# Shaping a minibinder for a lysin domain protein

A histidine flanked by two arginines marks a loop at this binding site, with aromatic and aliphatic side chains nearby. The target is a bacteriophage lysin domain-containing protein from Candidatus Kaiserbacteria, and the binder has 63 residues.

Target sequence: MAKKPSLEILTSYLKTIENSVGSNLFRNLYFRIKGKTVDVLEDGDLSCANYVTAILHLFDLIKERHTTVVATIDDIVKSGWYEIKKPKRGALILWGFKKKDDGTQGRHRHVGFFIDSKNAISNDSAARSVARHHPTFGTFPNGEARRDILAYYWHDKLNQR

Starting binder: NEEEEEEEEELYKEVVFEILDKFGVDDPEKAKKVVEEVLKKYPDTKIGHISDLQILFVVEEFD

Backbone model:
């Protein structure tokens, strides 16, 4: 039996995600592009990948921070995350494009964390901060979700306390 | 195969939108050329593996 204290990775990870709700920490990231300072996250409008990869990076569950969903998904697969069929608390969610009221769709997929059947946590563009919200992002009158869930991901480090 | 080709097309569109919305390129045709130049400059990189920095290096040199 171990005599030394050990990190409760899953518990700490889940608590960090819950405590991040309302945070502005992930709102902005600036690059100099052609001599100009550009906020590539548009003041929290486009910050979902920055948020998720920051949390994952704190727990050594991803190699790098990223600002795009494409790069985030590439890195998590290379870092040992795998798809699961049934979500569980702390799983990553990959969402499809937002379906808009005028019949068009948004330009970006979305990433965040699964909490339970009624709750996810991700960057909310309207609040420009991390928010708790329904995994559907709300529904249209016909019951259709505003974003489809494309995948859930899990990592075996979270199975070890 | 046909399913893999559809996935790559969707990734291509998504990367173009990332460039348009995040990296200071406001012309859709220029954004498409940036993707093509990234893939040319980094021949071992596939569309689903393009990083933020690869985009930025190409955007900096474009125009």
């Amino acid at each position: 039996m171990a005599k030394k204290p050990s990190l409760e990775i899953l518990t700490s990870y889940l608590k960090t995600i819950e405590n991040s709700v309302g945070s502005n920490l992930f709102r902005n990231l600036y690059f100099r592009i052609k001599g100009k300072t550009v906020d590539v996250l548009e003041d929290g409008d486009l910050s979902c990948a920055n948020y998720v990869t920051a949390i994952l990076h704190l727990f050594d569950l991803i190699k790098e921070r990223h600002t795009t969903v494409v790069a985030t998904i590439d890195d998590i697969v290379k870092s040992g995350w795998y798809e699961i069929k049934k979500p569980k608390r702390g799983a990553l969610i990959l969402w499809g494009f937002k379906k808009k009221d005028d019949g068009t769709q948004g330009r970006h997929r979305h990433v965040g964390f699964f909490i339970d059947s009624k709750n996810a946590i991700s960057n909310d563009s309207a609040a420009r901060s991390v928010a708790r919200h329904h995994p559907t992002f709300g529904t249209f009158p016909n019951g259709e979700a505003r974003r489809d869930i494309l995948a859930y991901y899990w990592h075996d480090k979270l199975n070890q306390r | 195969n046909e399913e893999e080709e559809e996935e790559e097309e969707e990734l291509y569109k998504e990367v173009v939108f990332e460039i348009l919305d995040k990296f200071g390129v406001d012309d859709p045709e220029k954004a498409k050329k940036v993707v093509e130049e990234v893939l040319k400059k980094y021949p071992d990189t596939k569309i689903g593996h393009i990083s933020d920095l690869q985009i930025l290096f190409v955007v900096e040199e474009f125009d």

All structures and effects here come from computer prediction, and none has been confirmed by experiment. Every change is made in the binder, and each variant is compared with the baseline, the best design so far.

## E to F at position 14, I to L at 50, D to Q at 63

Can an aromatic ring replace a salt bridge? E14, in the first helix, lies against target V70 and pairs with R109. Loop residues I50 and D63 only graze target A71 and K34, respectively.

Predicted affinity decreases sharply, and no reliable pose emerges. Losing the charge pair is a plausible cause, though the other changes may contribute.

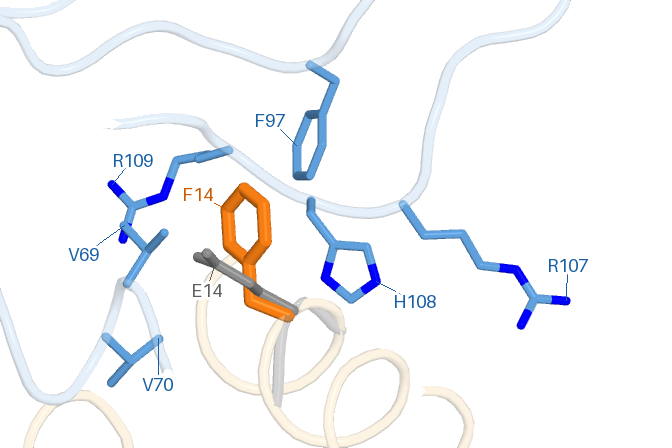
E to F at 14, overlaid on the baseline pose near target V70 and R109, with the old side chain gray, the new one orange and target residues blue. Throughout, dashed lines are the polar contacts of just the one model drawn; the description keeps to bonds found in a majority of the models.

## E to M at position 10, L to F at 11, F to L at 17

What does reshaping the first helix do? E10 has no steady partner, L11 brushes target V70 and R109, and F17 rests on target R107.

The modelled interaction gets much weaker, leaving the binder's placement uncertain. Leucine may be a poor substitute for a flat ring against arginine, but that change is not tested alone.

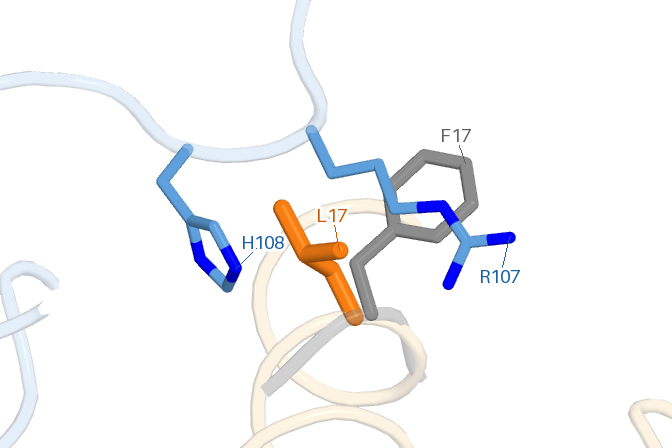
F to L at 17, overlaid on the baseline pose near target R107 and H108.

## V to L at position 59, E to A at 60

How does the third helix respond to more nonpolar side chains? V59 skims target I33 and K34, while E60 leans on K34 and hydrogen-bonds to its backbone.

The pair is expected to reduce affinity greatly, and the model finds no convincing complex. Alanine's side chain cannot hydrogen-bond, which may account for part of the loss.

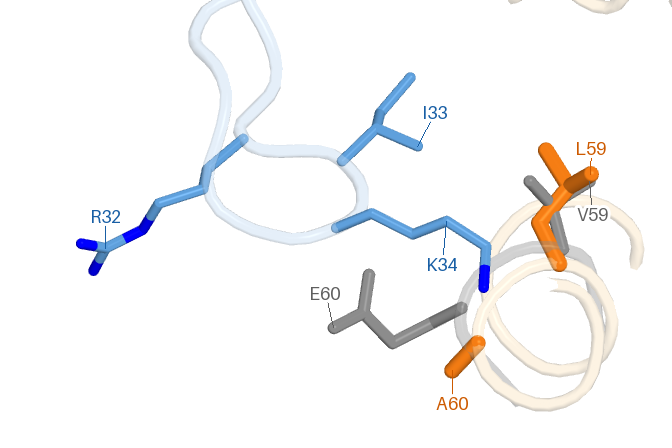
E to A at 60 and V to L at 59, overlaid on the baseline pose near target I33 and K34.

## F to V at position 23, V to E at 59

What follows from a smaller side chain at 23 and an acid at 59? Loop residue F23 sits against target V40 and T68, and V59 lightly touches I33 and K34.

This variant is predicted to bind far more weakly, with no dependable pose. Valine may leave a gap, or glutamate may sit poorly beside the nonpolar I33.

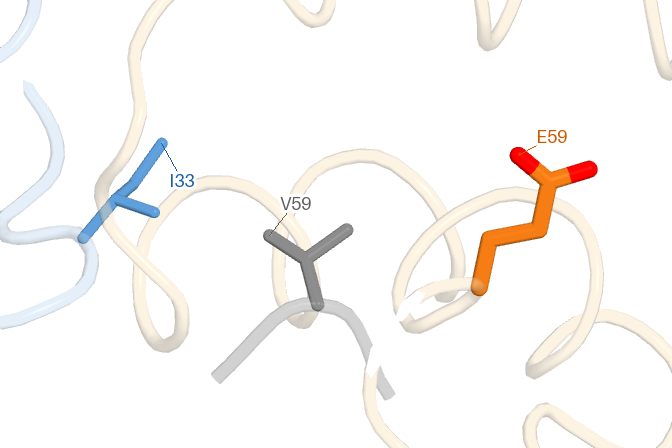
V to E at 59, overlaid on the baseline pose near target I33.

## K to E at position 22, F to D at 62

Is there a place for more negative charge? K22 lies across target V40 and L46 and hydrogen-bonds to the T67 backbone. F62 bonds to target K34 through its own backbone.

Predicted affinity decreases steeply, and the pose is unresolved. Glutamate cannot donate lysine's hydrogen bond and probably suits the nonpolar patch badly, though position 62 could also matter.

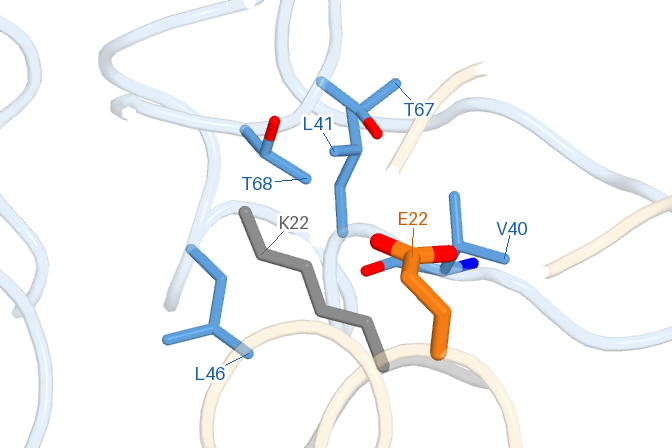
K to E at 22, overlaid on the baseline pose near target V40, L46 and T67.

## E to K at position 18, H to M at 49

How do a charge reversal and a nonpolar loop residue fare? E18 nestles against target T68 and H108, and H49 touches and hydrogen-bonds to target D74.

Together they are predicted to weaken binding severely, without a trustworthy pose. Lysine near the arginine-flanked H108 may be repelled, but the two effects cannot be separated.

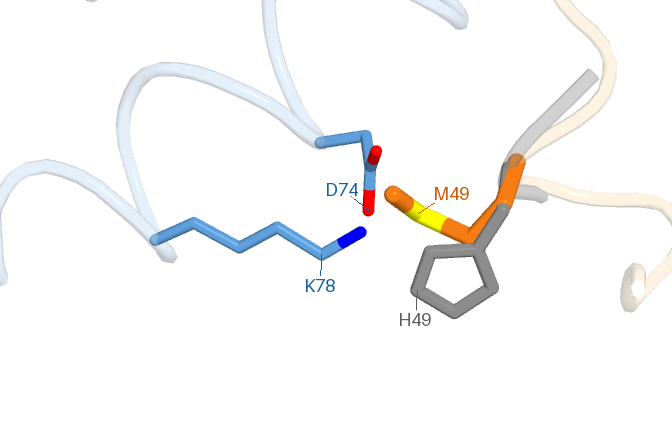
H to M at 49, overlaid on the baseline pose near target D74 and K78.

## L to V at position 20

Does side-chain size matter here? L20, in the first helix, only brushes target R107.

Predicted affinity stays about the same. Valine makes the same glancing contact, suggesting a peripheral position. The starting design remains the baseline.

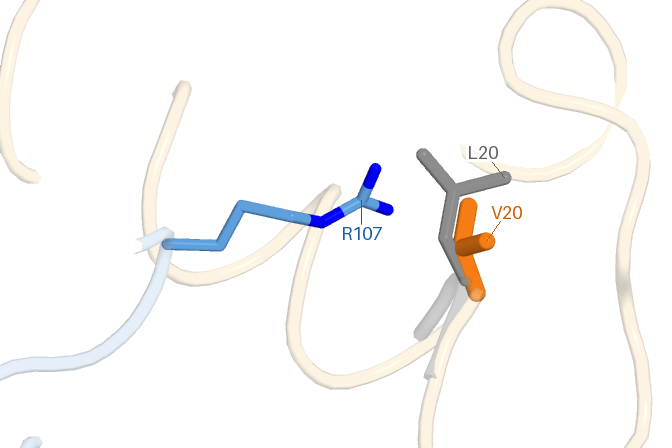
L to V at 20, near target R107.

## E to V at position 18, F to N at 23

What if one position loses polarity while another gains it? E18 contacts target T68 and H108, and F23 covers target V40 and T68.

The modelled interaction gets far weaker, and no clear arrangement forms. Valine removes an acid beside a basic loop and asparagine removes a nonpolar ring, so either could be responsible.

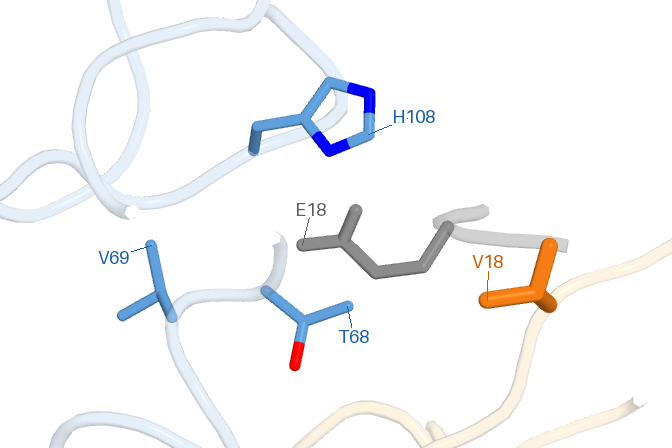
E to V at 18, overlaid on the baseline pose near target T68 and H108.

## E to F at position 10, L to V at 56

What comes of adding a ring to the first helix and trimming the third? E10 has no lasting target contact, while L56 lies on target F31 and I33.

Predicted affinity increases, and this variant becomes the baseline. F10 reaches target F97, and V56 keeps leucine's partners. Binder D52 and L53 now meet F31, and E18 bonds to the target's V69 backbone, although F23 loses its contact with T68 and D52 its hydrogen bond to it. Both the aromatic pairing and a closer fit of the third helix may help.

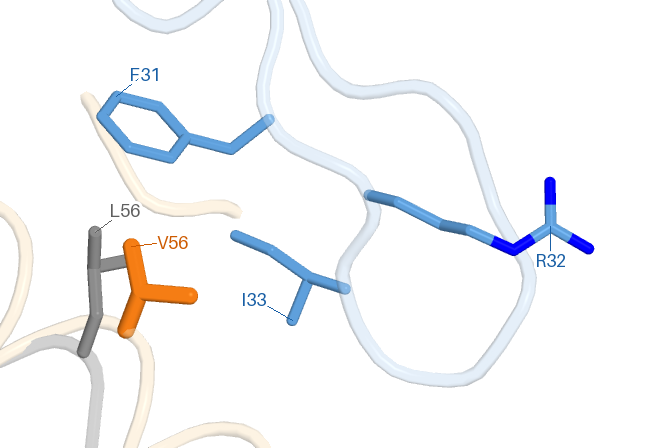
L to V at 56, near target F31 and I33.

## V to L at position 56, D to V at 63

What happens when leucine returns alongside a nonpolar terminus? V56 rests on target F31 and I33, and D63 grazes K34.

The variant is predicted to bind more weakly and is set aside. L56 keeps the same partners, but binder D52 and L53 lose F31, while F23 regains T68. V63 takes over F62's backbone bond to K34. Leucine may hold the helix away from F31, though position 63 clouds the comparison.

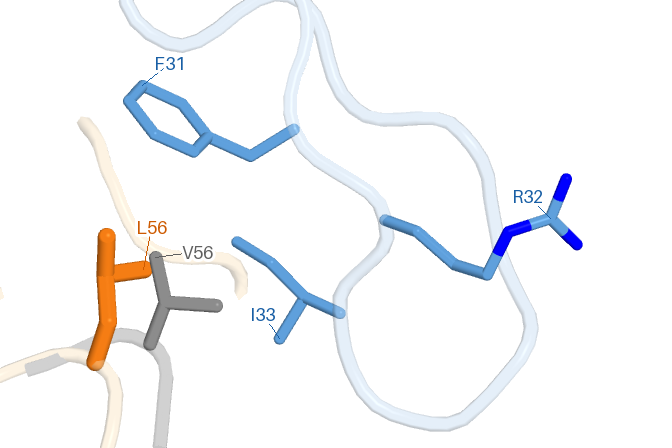
V to L at 56, near target F31 and I33.

## D to R at position 52, E to D at 60

Can the third helix take a long base and a shorter acid? D52 touches target F31 and T67, hydrogen-bonding to the threonine's side chain and backbone. E60 bonds to the K34 backbone.

These changes are expected to reduce affinity heavily, and the pose is uncertain. Arginine probably crowds the space and cannot accept aspartate's hydrogen bonds; the share due to position 60 is unknown.

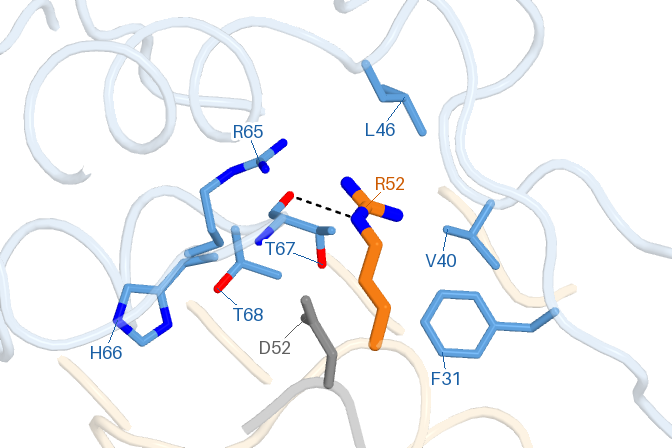
D to R at 52, near target F31, T67 and T68.

## F to L at position 10, F to V at 23, F to H at 62

How much do these phenylalanines matter? F10 meets target F97, F23 meets V40, and the F62 backbone bonds to K34.

Predicted affinity decreases dramatically, with no credible pose. Reduced nonpolar contact is a likely reason. Every variant lacking F23 fares badly, but each carries other changes too.

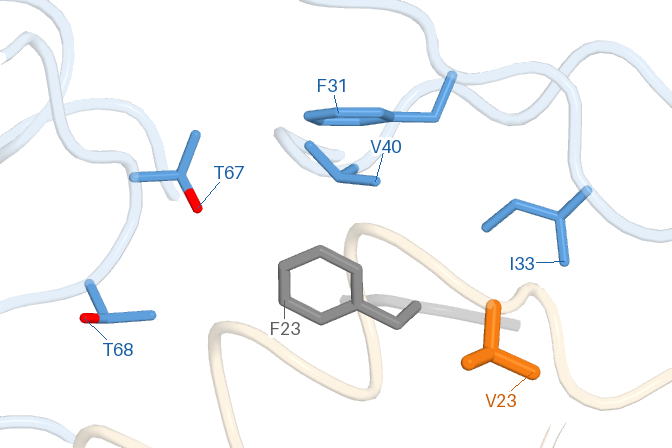
F to V at 23, overlaid on the baseline pose near target I33 and V40.

## E to N at position 60

How does a short, neutral amide compare with an acid? E60 lies against target K34 and hydrogen-bonds to its backbone.

The change is predicted to strengthen binding and joins the baseline. N60 bonds to the backbones of both R32 and K34, and binder F23 gains contact with I33. An amide can both donate and accept hydrogen bonds, which probably suits this strand edge better than alanine or either acid.

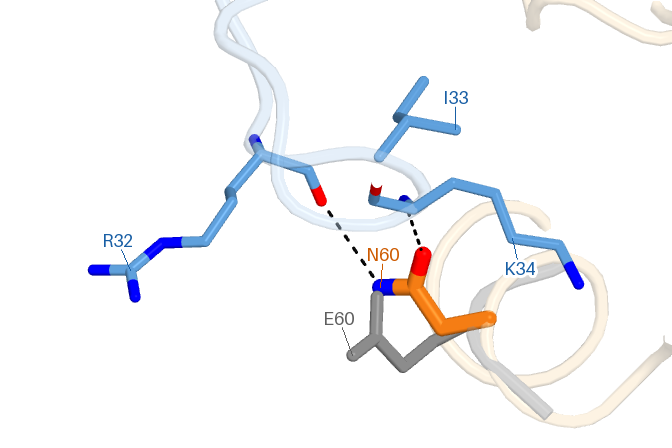
E to N at 60, near target R32, I33 and K34.

## E to K at position 2, H to S at 49

What do a charge reversal and a smaller loop residue bring? E2 has no steady partner. H49 now touches and hydrogen-bonds to target D74 and K78.

The modelled interaction gets stronger, so both changes are kept. K2 makes no steady contact either, and S49 merely brushes D74 and K78. The contacts do not explain the gain, but they suggest that histidine's bonds are dispensable.

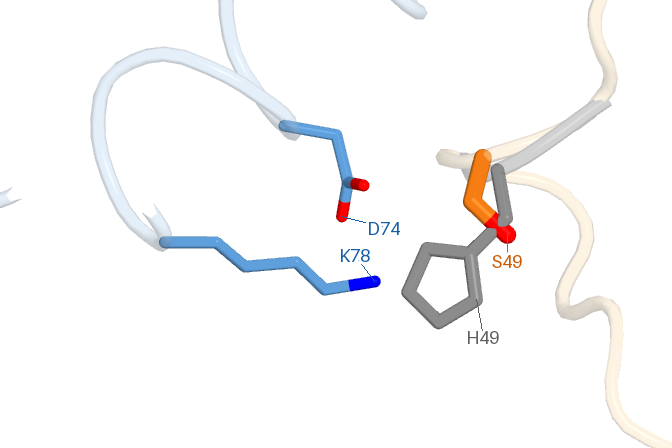
H to S at 49, near target D74 and K78.

## E to I at position 14, E to Q at 18

Can the first helix do without these acids? E14 touches target V70 and forms a salt bridge with R109. E18 contacts target T68 and H108 and bonds to the V69 backbone.

The variant is predicted to bind much more weakly. I14 lies against V70, F97 and R109 without a salt bridge, and Q18 retains only T68. Added nonpolar contact apparently cannot repay the lost polar interactions.

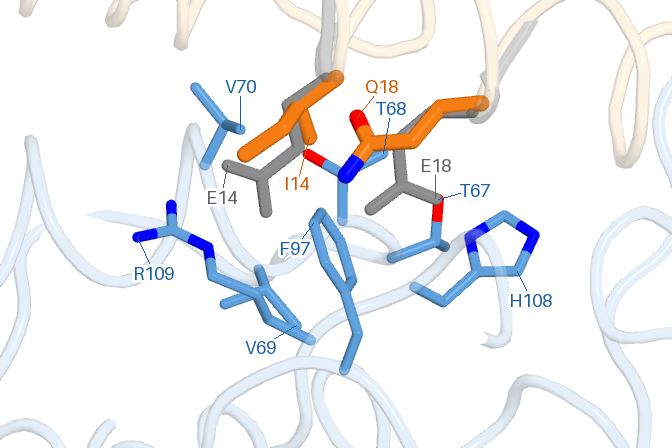
E to Q at 18 and E to I at 14, near target T68, V70, H108 and R109.

## D to N at position 21

Does charge matter when shape is preserved? D21 forms a salt bridge with target R107 and both touches and hydrogen-bonds to H108.

Predicted affinity decreases, so D21 stays. N21 loses those contacts and only grazes target E42, while binder E18 picks up contacts with V69 and the V70 backbone. This lone change points to the negative charge as what holds the basic loop.

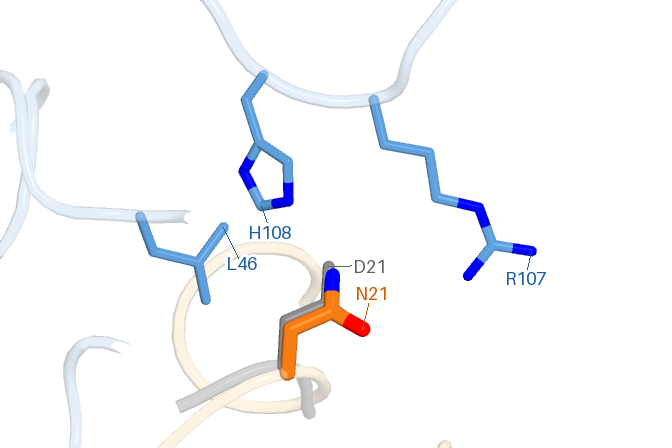
D to N at 21, near target R107 and H108.

## E to R at position 7, E to D at 18, K to M at 22

What results from a new base, a shorter acid and an uncharged chain? E7 has no steady partner. E18 contacts target T68, H108 and the V69 backbone, while K22 spans target V40 and L46 and bonds to the T67 backbone.

The combination is expected to enhance affinity and is kept. D18 stays on T68 and hydrogen-bonds to H108, and M22 lies against V40, L46 and T67. R7 finds no steady partner, and binder D52 loses its bond to the T67 backbone. Methionine plausibly suits the nonpolar patch while aspartate preserves the charge, but no change is isolated.

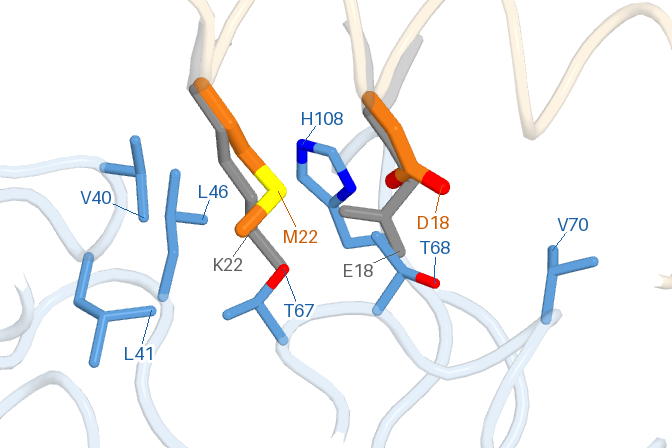
K to M at 22 and E to D at 18, near target V40, L46, T67, T68 and H108.

## What this target wants from a binder

The best design carries K2, R7, F10, D18, M22, S49, V56 and N60. It is predicted to bind far more tightly than the start, with a confidently modelled interface.

Final binder: NKEEEEREEFLYKEVVFDILDMFGVDDPEKAKKVVEEVLKKYPDTKIGSISDLQIVFVVNEFD

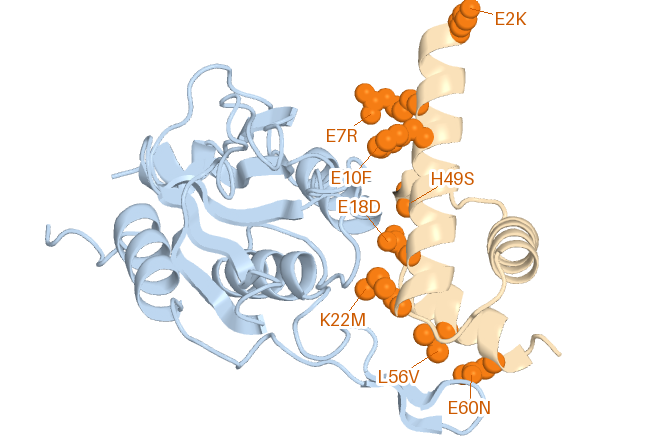
The final complex, with the target pale blue, the binder pale orange and side chains that differ from the start as orange spheres.

The predictions favor acids facing the target's basic loop: binder E14 at R109, D18 at H108, and D21 at R107 and H108. They also favor nonpolar cover, with binder F10 on F97, L11 and V15 on V70, F17 on R107, M22 on V40 and L46, and F23 on I33 and V40.

In the third helix, they favor D52 bonding to target T67, L53 and a compact V56 against F31, and an amide at 60 along the R32 and K34 backbone. Only the preferences for D21 and N60 rest on single changes.

The computed results argue against removing the acids at 14, 18 and 21, replacing the rings at 17 and 23, placing an acid at 22 or 59, or putting a bulky base at 52.